Substitutions in a minibinder directed at ribonuclease VapC

The starting design is a 66-residue minibinder that lays two helices and an extended C-terminal loop against the bacterial ribonuclease VapC.

Target sequence: MTHYLLDTNICIYIINQKPESVYKKFKKIKLENIFISSITEFELKYGVQKDLHFERNLKVLEEFLGYLNILQFVSKDASKAAKIRVELERVGKPIGPFDLLIASQALANKLTLVTNNEKEFARIKEIKMESWL

Starting binder sequence: QPSPADDPNLTSEERQEAIQKYVAEARANGQSLLELLLQYFEAKRAEAKADGVPDGELVNERNVRR

Modelled complex:
């Protein structure tokens, strides 16, 4: 049984119900097997704070988050992230800081990262990824 | 029955607690959480379209990008 960690863009596609390929794949998976990082929660809330339709879109986001498993960033994730960051720095191929934290949670918790940006995350050894495009 | 997320009289904390209770009750009643969530999104996209938001977009991807 595969447990998924959705990256931030995948969450956007699910909420907006486009592109259809992501939406169709999401419909086939039990919500109990889907996780969202508290880092992604921050990113989505930041986007809503900038939105002209803040009140409606905050309610929509809270509904979405209330149905799924929110994965808090904790000490074992920090340890994993520190190791990965040093490894990527050594080879001169750093990734975005928030993407690093999310990917580290996927590794530390043995989750499959769902992302459409496979090239960036492929820099991390041992990460399991899926694209839902 | 509509989601408590739409109750205008709730604070953010009250709304989050109400959603958790609503979801727990739906699960206990054997309702499909996925169908409830997708129906909620569809209704909100329709509201957004009526307000003039192109395609009923509920999350502006450009606002989230770093």
């Amino acid at each position: 049984m595969t447990h998924y960690l959705l990256d931030t863009n995948i969450c956007i596609y699910i909420i907006n119900q486009k592109p259809e390929s992501v939406y169709k794949k999401f419909k086939k998976i039990k919500l109990e097997n889907i996780f969202i990082s508290s880092i992604t929660e921050f990113e989505l809330k930041y986007g809503v704070q900038k939105d002209l339709h803040f009140e409606r879109n905050l309610k929509v986001l809270e509904e979405f988050l209330g149905y799924l498993n929110i994965l808090q960033f904790v000490s074992k994730d920090a340890s994993k992230a520190a190791k990965i960051r040093v490894e990527l720095e050594r080879v001169g191929k750093p990734i975005g800081p928030f993407d690093l934290l999310i990917a580290s949670q996927a590794l530390a918790n043995k989750l499959t990262l769902v992302t459409n940006n496979e090239k960036e995350f492929a820099r991390i050894k041992e990460i399991k990824m899926e694209s839902w495009l | 029955q509509p989601s408590p997320a739409d109750d205008p009289n709730l604070t953010s904390e009250e709304r989050q607690e109400a959603i958790q209770k609503y979801v727990a009750e739906a699960r206990a009643n054997g309702q499909s959480l996925l169908e409830l969530l997708l129906q909620y999104f569809e209704a909100k996209r329709a509201e957004a379209k009526a307000d003039g938001v192109p395609d009923g977009e509920l999350v502006n991807e450009r606002n989230v990008r770093r």

The binder's first helix rests near target E62, G66 and Y67. Its second helix presents L34, L37, L38 and F41 to a largely hydrophobic surface that includes target I15, Y23, F26, V60 and F64. The loop makes backbone hydrogen bonds to target N16 and N57 and ends in salt bridges with target E43 and D99.

All structures and binding outcomes here are computed predictions, not measurements. Each step modifies the reference, meaning the best design so far. Residues belong to the binder unless marked as the target's.

1. In the model, the Q16M/N63L variant seems to bind about as strongly as the reference. M16 packs against target E62 and L65, where glutamine made only glancing contact. In the loop, L63 keeps the contacts with target G47 and K50 and adds target D51. The extra packing brings no evident benefit, and the starting design stays.

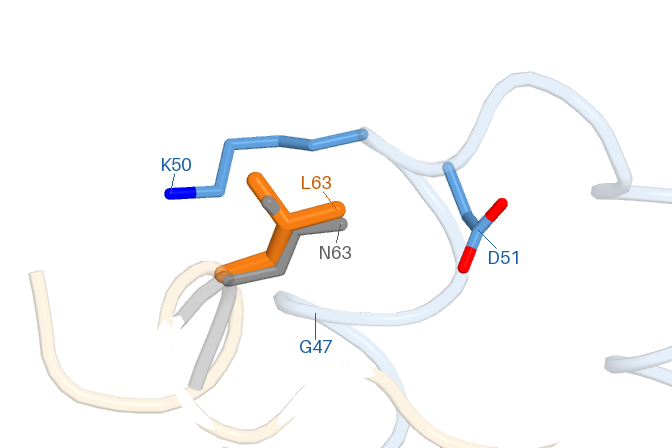
N63L beside target G47, K50 and D51, with the old side chain in gray, the new one in orange and target residues in blue. The close-ups each come from a single predicted structure, whose polar contacts are dashed; the text follows the consensus of the predictions, so the two can differ.

2. The Q16R/F41L variant should, by prediction, bind more tightly than the reference. On the first helix, R16 forms salt bridges with target E41 and E62, despite lying near target K45. The smaller L41 keeps target I15 but gives up target I14, V60 and F64. The charge pairing plausibly outweighs the lost packing, although neither change is isolated. Both are carried forward.

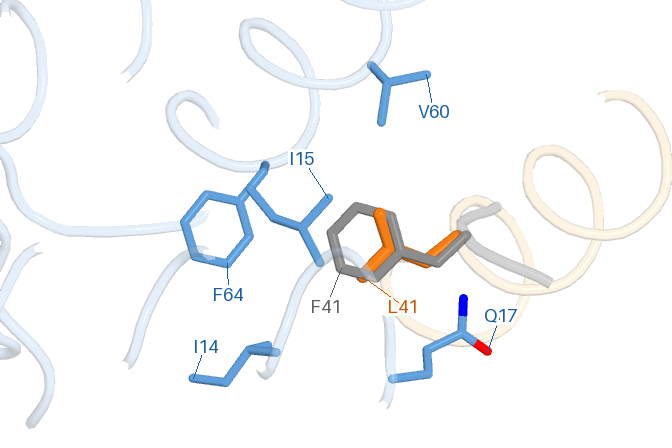
F41L among target I14, I15, Q17, V60 and F64.

3. The predicted effect of V23M with Y40H is a reduction in binding. M23 meets target Y67 much as valine does, while H40, on the second helix, retains target E63 but loses target V60. The smaller, more polar ring may cover this patch less well. The pair is discarded.

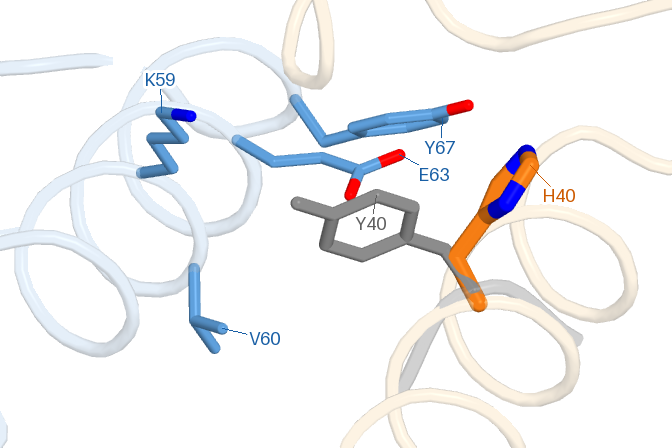
Y40H near target K59, V60, E63 and Y67.

4. It seems from the model that the A5Y/R16K/L58Y variant binds less strongly than the reference. Y5 loses alanine's contact with target E63, and K16 holds neither of arginine's salt bridges, suggesting that positive charge alone is insufficient there. Y58 preserves its backbone hydrogen bonds but trades target I15 for target R56. Any of these could contribute, and none is kept.

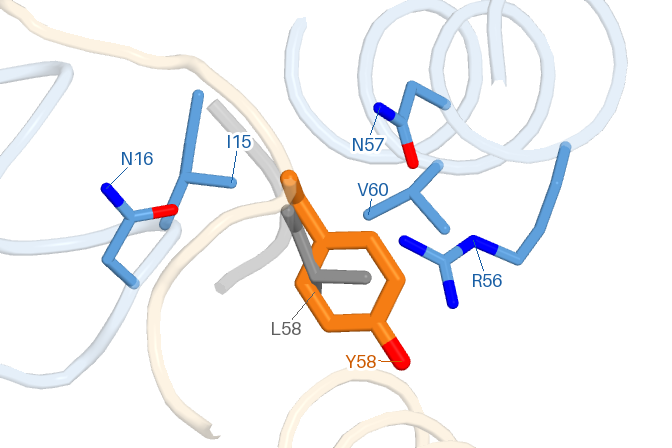
L58Y with target I15, N16, R56, N57 and V60.

5. The A5S/R45K variant is expected to bind about as well as the reference. S5 adds a hydrogen bond to target E63. Whereas R45 sits near the like charge of target K18, K45 bonds to the backbone of target N16. These polar contacts may merely replace bonds to water, and the reference stands.

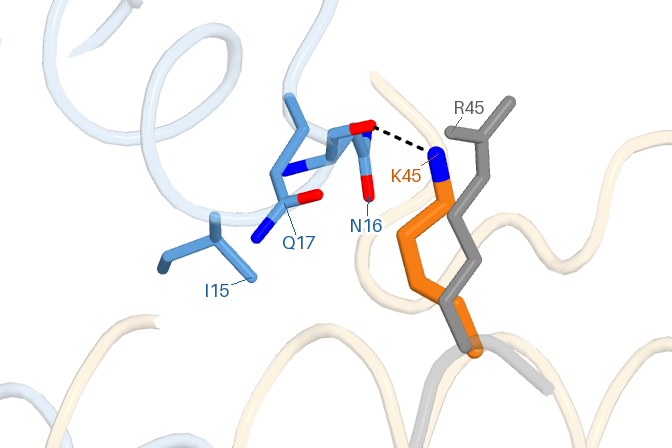
R45K beside target I15, N16 and Q17.

6. The computed effect of A5S with L33F is a large reduction in binding. S5 still touches target E63 and F33 still touches target Y67, but binder L36 loses its contact with that tyrosine. Since A5S is tolerated in step 5, the bulkier ring at position 33 is the likelier cause. Neither is retained.

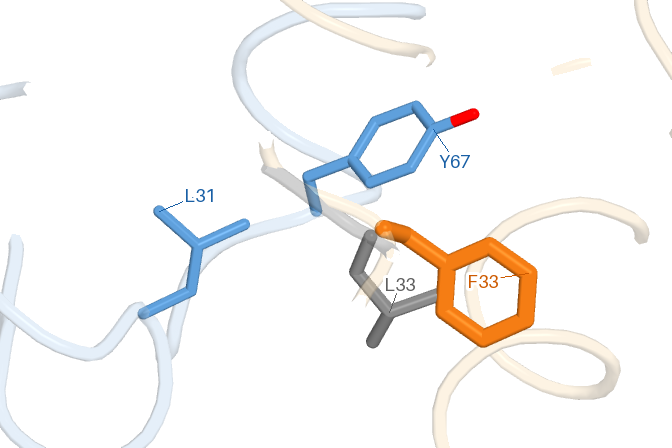
L33F near target L31 and Y67.

7. The L33P/L41F variant appears in the model to bind more strongly than the reference. P33 maintains contact with target Y67 and lies near the start of the second helix, where proline is often accommodated. The restored F41 again reaches target V60 and F64. Either a better-defined helix start or fuller hydrophobic packing could explain the gain, and both substitutions join Q16R in the reference.

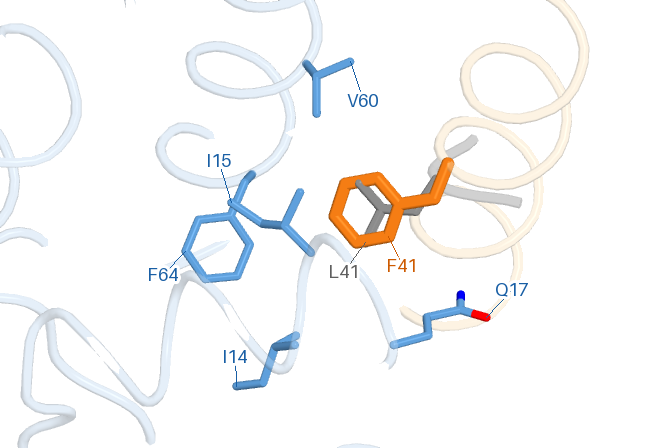
L41F among target I14, I15, Q17, V60 and F64.

8. The Y22F/V59Q variant should bind about as well as the reference, according to the prediction. Position 22 only grazes target Y67 with either ring. Q59 keeps valine's packing against target I12 and I15 and adds a hydrogen bond to the backbone of target N57, while binder E61 gains bonds to target N9 and Y13. Losses elsewhere may offset these gains, and the reference is unchanged.

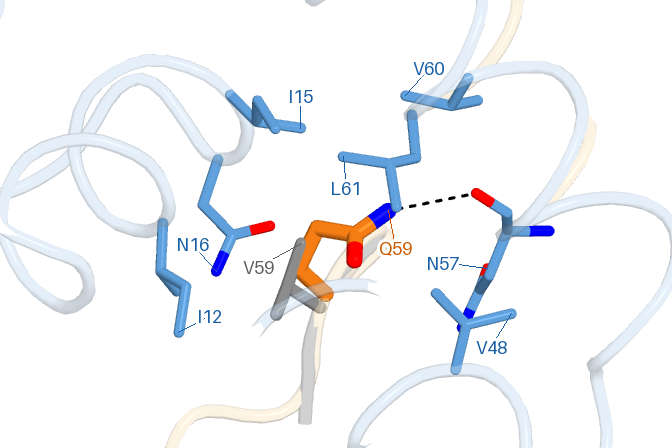
V59Q with nearby target residues, including I12, I15, N16 and N57.

9. Judged against the reference, the modelled effect of I19V, V23L and E47L is a large loss of binding. On the first helix, the shorter V19 no longer reaches target E62, while L23 stays against target Y67. Position 47 hardly meets target R56 in either form, but leucine removes a negative charge near it. Packing and electrostatics may both suffer, and all three are dropped.

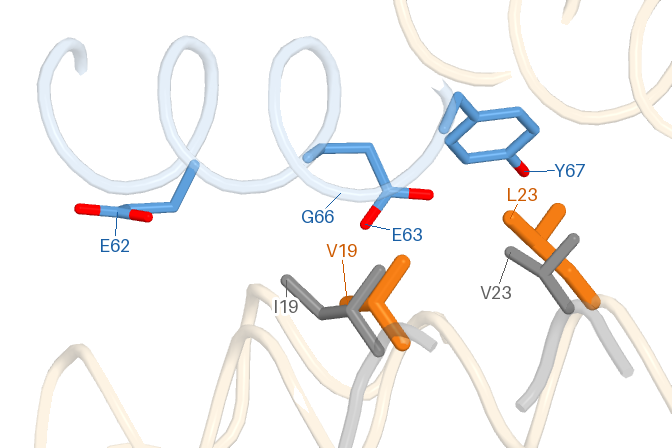
I19V and V23L facing target E62, E63, G66 and Y67.

10. The D6P/N63L variant seems, as modelled, to bind far less strongly than the reference. L63 makes the same contacts as in the neutral step 1, which directs suspicion toward D6P. Proline removes an acidic group near target K59 and may distort the N-terminal loop, where binder A5 loses target E63. The variant is set aside.

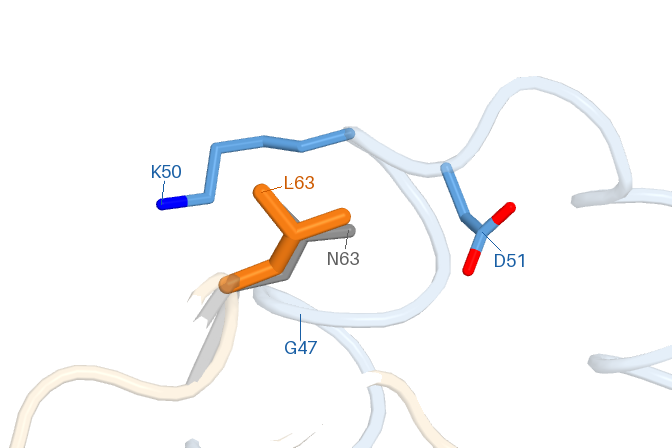
N63L beside target G47, K50 and D51.

11. The L38F/Q39S/V59Q variant is predicted to bind more tightly than the reference. F38 keeps target Y23 and K27 and extends to target Q17 and F26, placing its ring against an aromatic patch. Position 39 has no lasting target contact before or after, and Q59 repeats the bonding of step 8. Because that step is neutral, F38 is the most plausible contributor, though it is not tested alone. All three enter the reference.

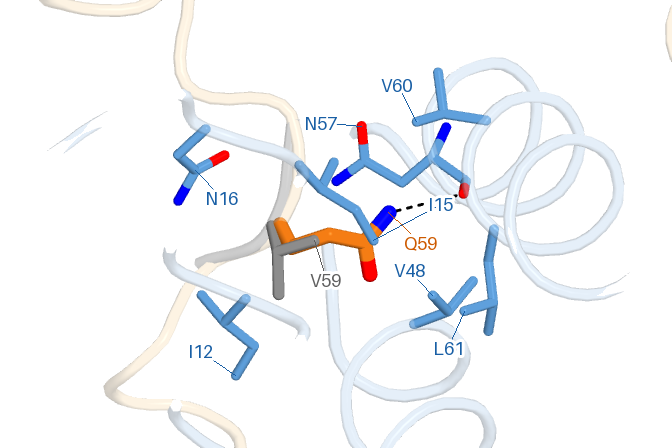
V59Q among target residues including I12, I15, N16 and N57.

12. The expected effect of L36Q with Q59K is weaker binding. Q36 exchanges packing against target Y67 for a hydrogen bond. K59 loses the packing against target I12 and I15 and the bonds to target N16 and N57, while binder L58 and E61 also lose contacts. Lysine may unseat the loop from this partly hydrophobic surface. The reference is retained.

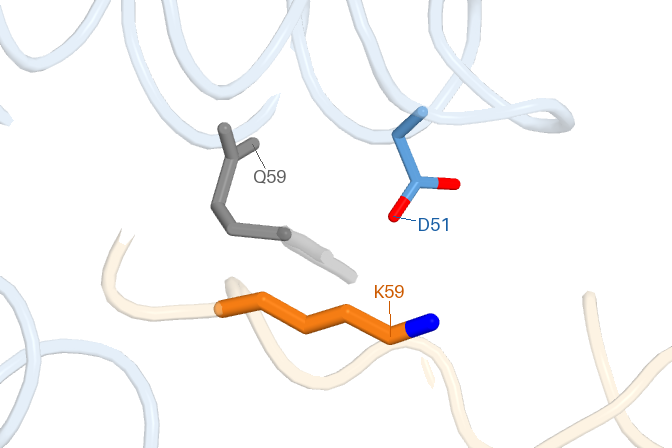
Q59K near target D51, with the old binder superimposed on the new pose.

13. It seems that the S12L/F41W/K44Y variant binds far less strongly than the reference in the model. L12 forfeits serine's hydrogen bond to target E62. W41 and Y44 keep the earlier packing and add hydrogen bonds to the target's V60 backbone and N57, respectively, yet binder A5, L37 and Y40 each lose a contact. The larger rings may displace the second helix, though the cause is unresolved. None is adopted.

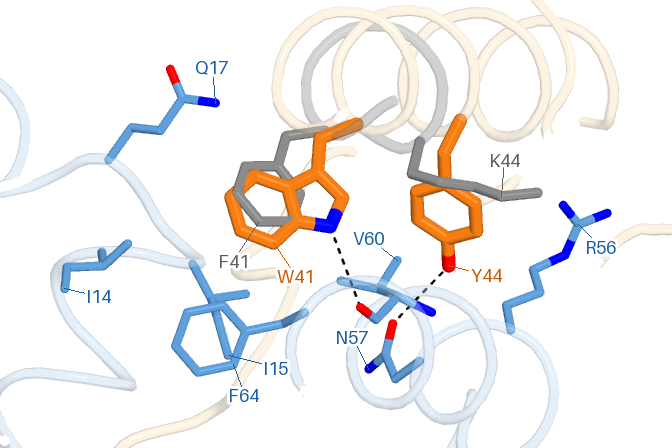
F41W and K44Y with target I14, I15, Q17, R56, N57, V60 and F64.

14. The L36F/K44G variant should, by prediction, bind much less tightly than the reference. F36 only brushes target Y67, against which leucine packs, and G44 gives up lysine's packing against target R56 and V60. Glycine also tends to destabilize helices, so relief of charge repulsion from target K59 is probably poor compensation. Both are discarded.

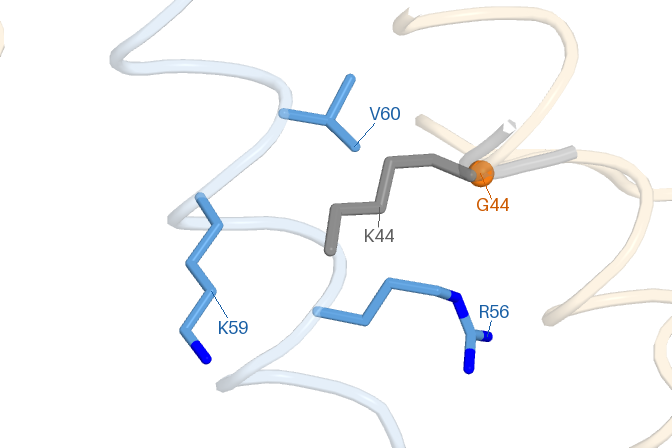
K44G beside target R56, K59 and V60.

15. The computed effect of D6N, F38W and Y40H is a large reduction in binding. N6 removes a negative charge near target K59, and W38 trades target Q17 for target I14. H40 hydrogen-bonds to target E63 but loses target K59 and V60. The result echoes steps 3 and 10, hinting that Y40 and D6 matter without isolating either. The reference stands.

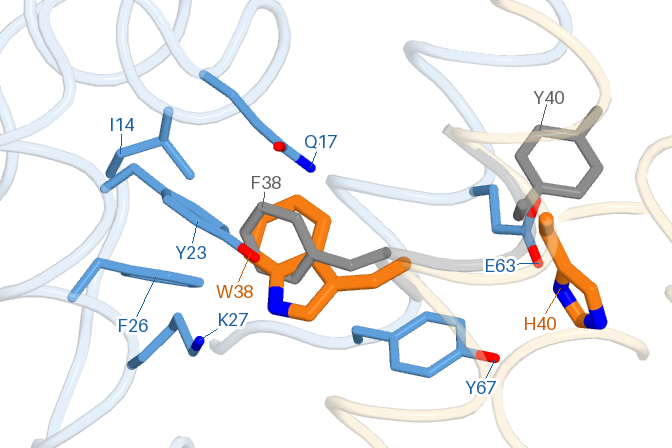
F38W and Y40H with target I14, Q17, Y23, F26, K27, E63 and Y67.

16. The Q59I/N63L variant appears in the model to bind about as strongly as the reference. I59 keeps its contacts with target I12, I15 and N16 but loses the bond to target N57. L63 exchanges hydrogen bonds to target G47 and D51 for added packing and a backbone bond to target K50. These exchanges may roughly balance, and neither is carried forward.

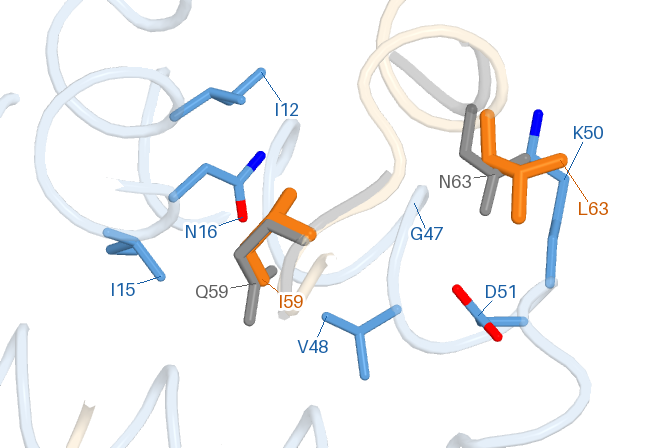
Q59I and N63L with target I12, I15, N16, G47, V48, K50 and D51.

The best design overall is that of step 11, which carries Q16R, L33P, L38F, Q39S and V59Q. It is predicted to bind far more strongly than the starting design, and its interface is modelled with confidence.

Final binder sequence: QPSPADDPNLTSEERREAIQKYVAEARANGQSPLELLFSYFEAKRAEAKADGVPDGELQNERNVRR

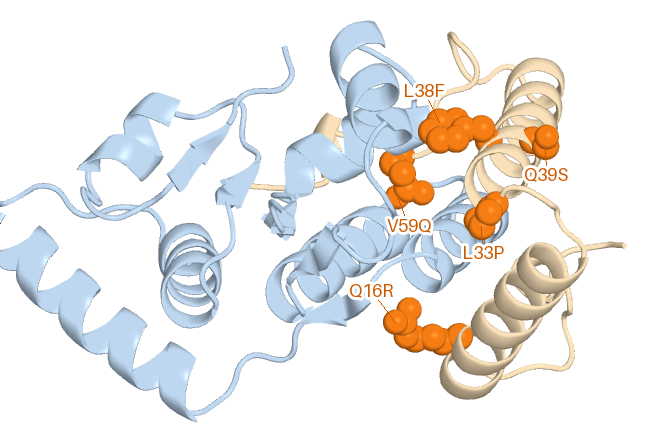
The final complex, with the target in pale blue, the binder in pale orange and side chains that differ from the start as orange spheres.

Against this target, the predictions favor a hydrophobic second helix with closely fitted side chains. P33, L36 and L37 gather around target Y67, F38 meets target Y23 and F26, and F41 covers target I15, V60 and F64, flanked by Y40 and the long side chain of K44. On the first helix, they favor I19 for packing, S12 and R15 as polar partners for target E62, and arginine at position 16. That arginine's role is uncertain, since its early salt bridges give way in the final model to bonds with the backbone of target L65 and L68. In the C-terminal loop, they favor backbone bonding from positions 58 and 59 to target N16, with an uncharged valine, glutamine or isoleucine at 59 against target I12 and I15. Position 63 appears to accept asparagine or leucine.

The changes to avoid are inferred from combined substitutions. The predictions disfavor variants with larger rings at positions 33, 36, 38 or 41 than the final design has, shorter side chains at 19 or 40, glycine or tyrosine at 44, lysine at 16 or 59, or loss of the acidic groups at 6 and 47.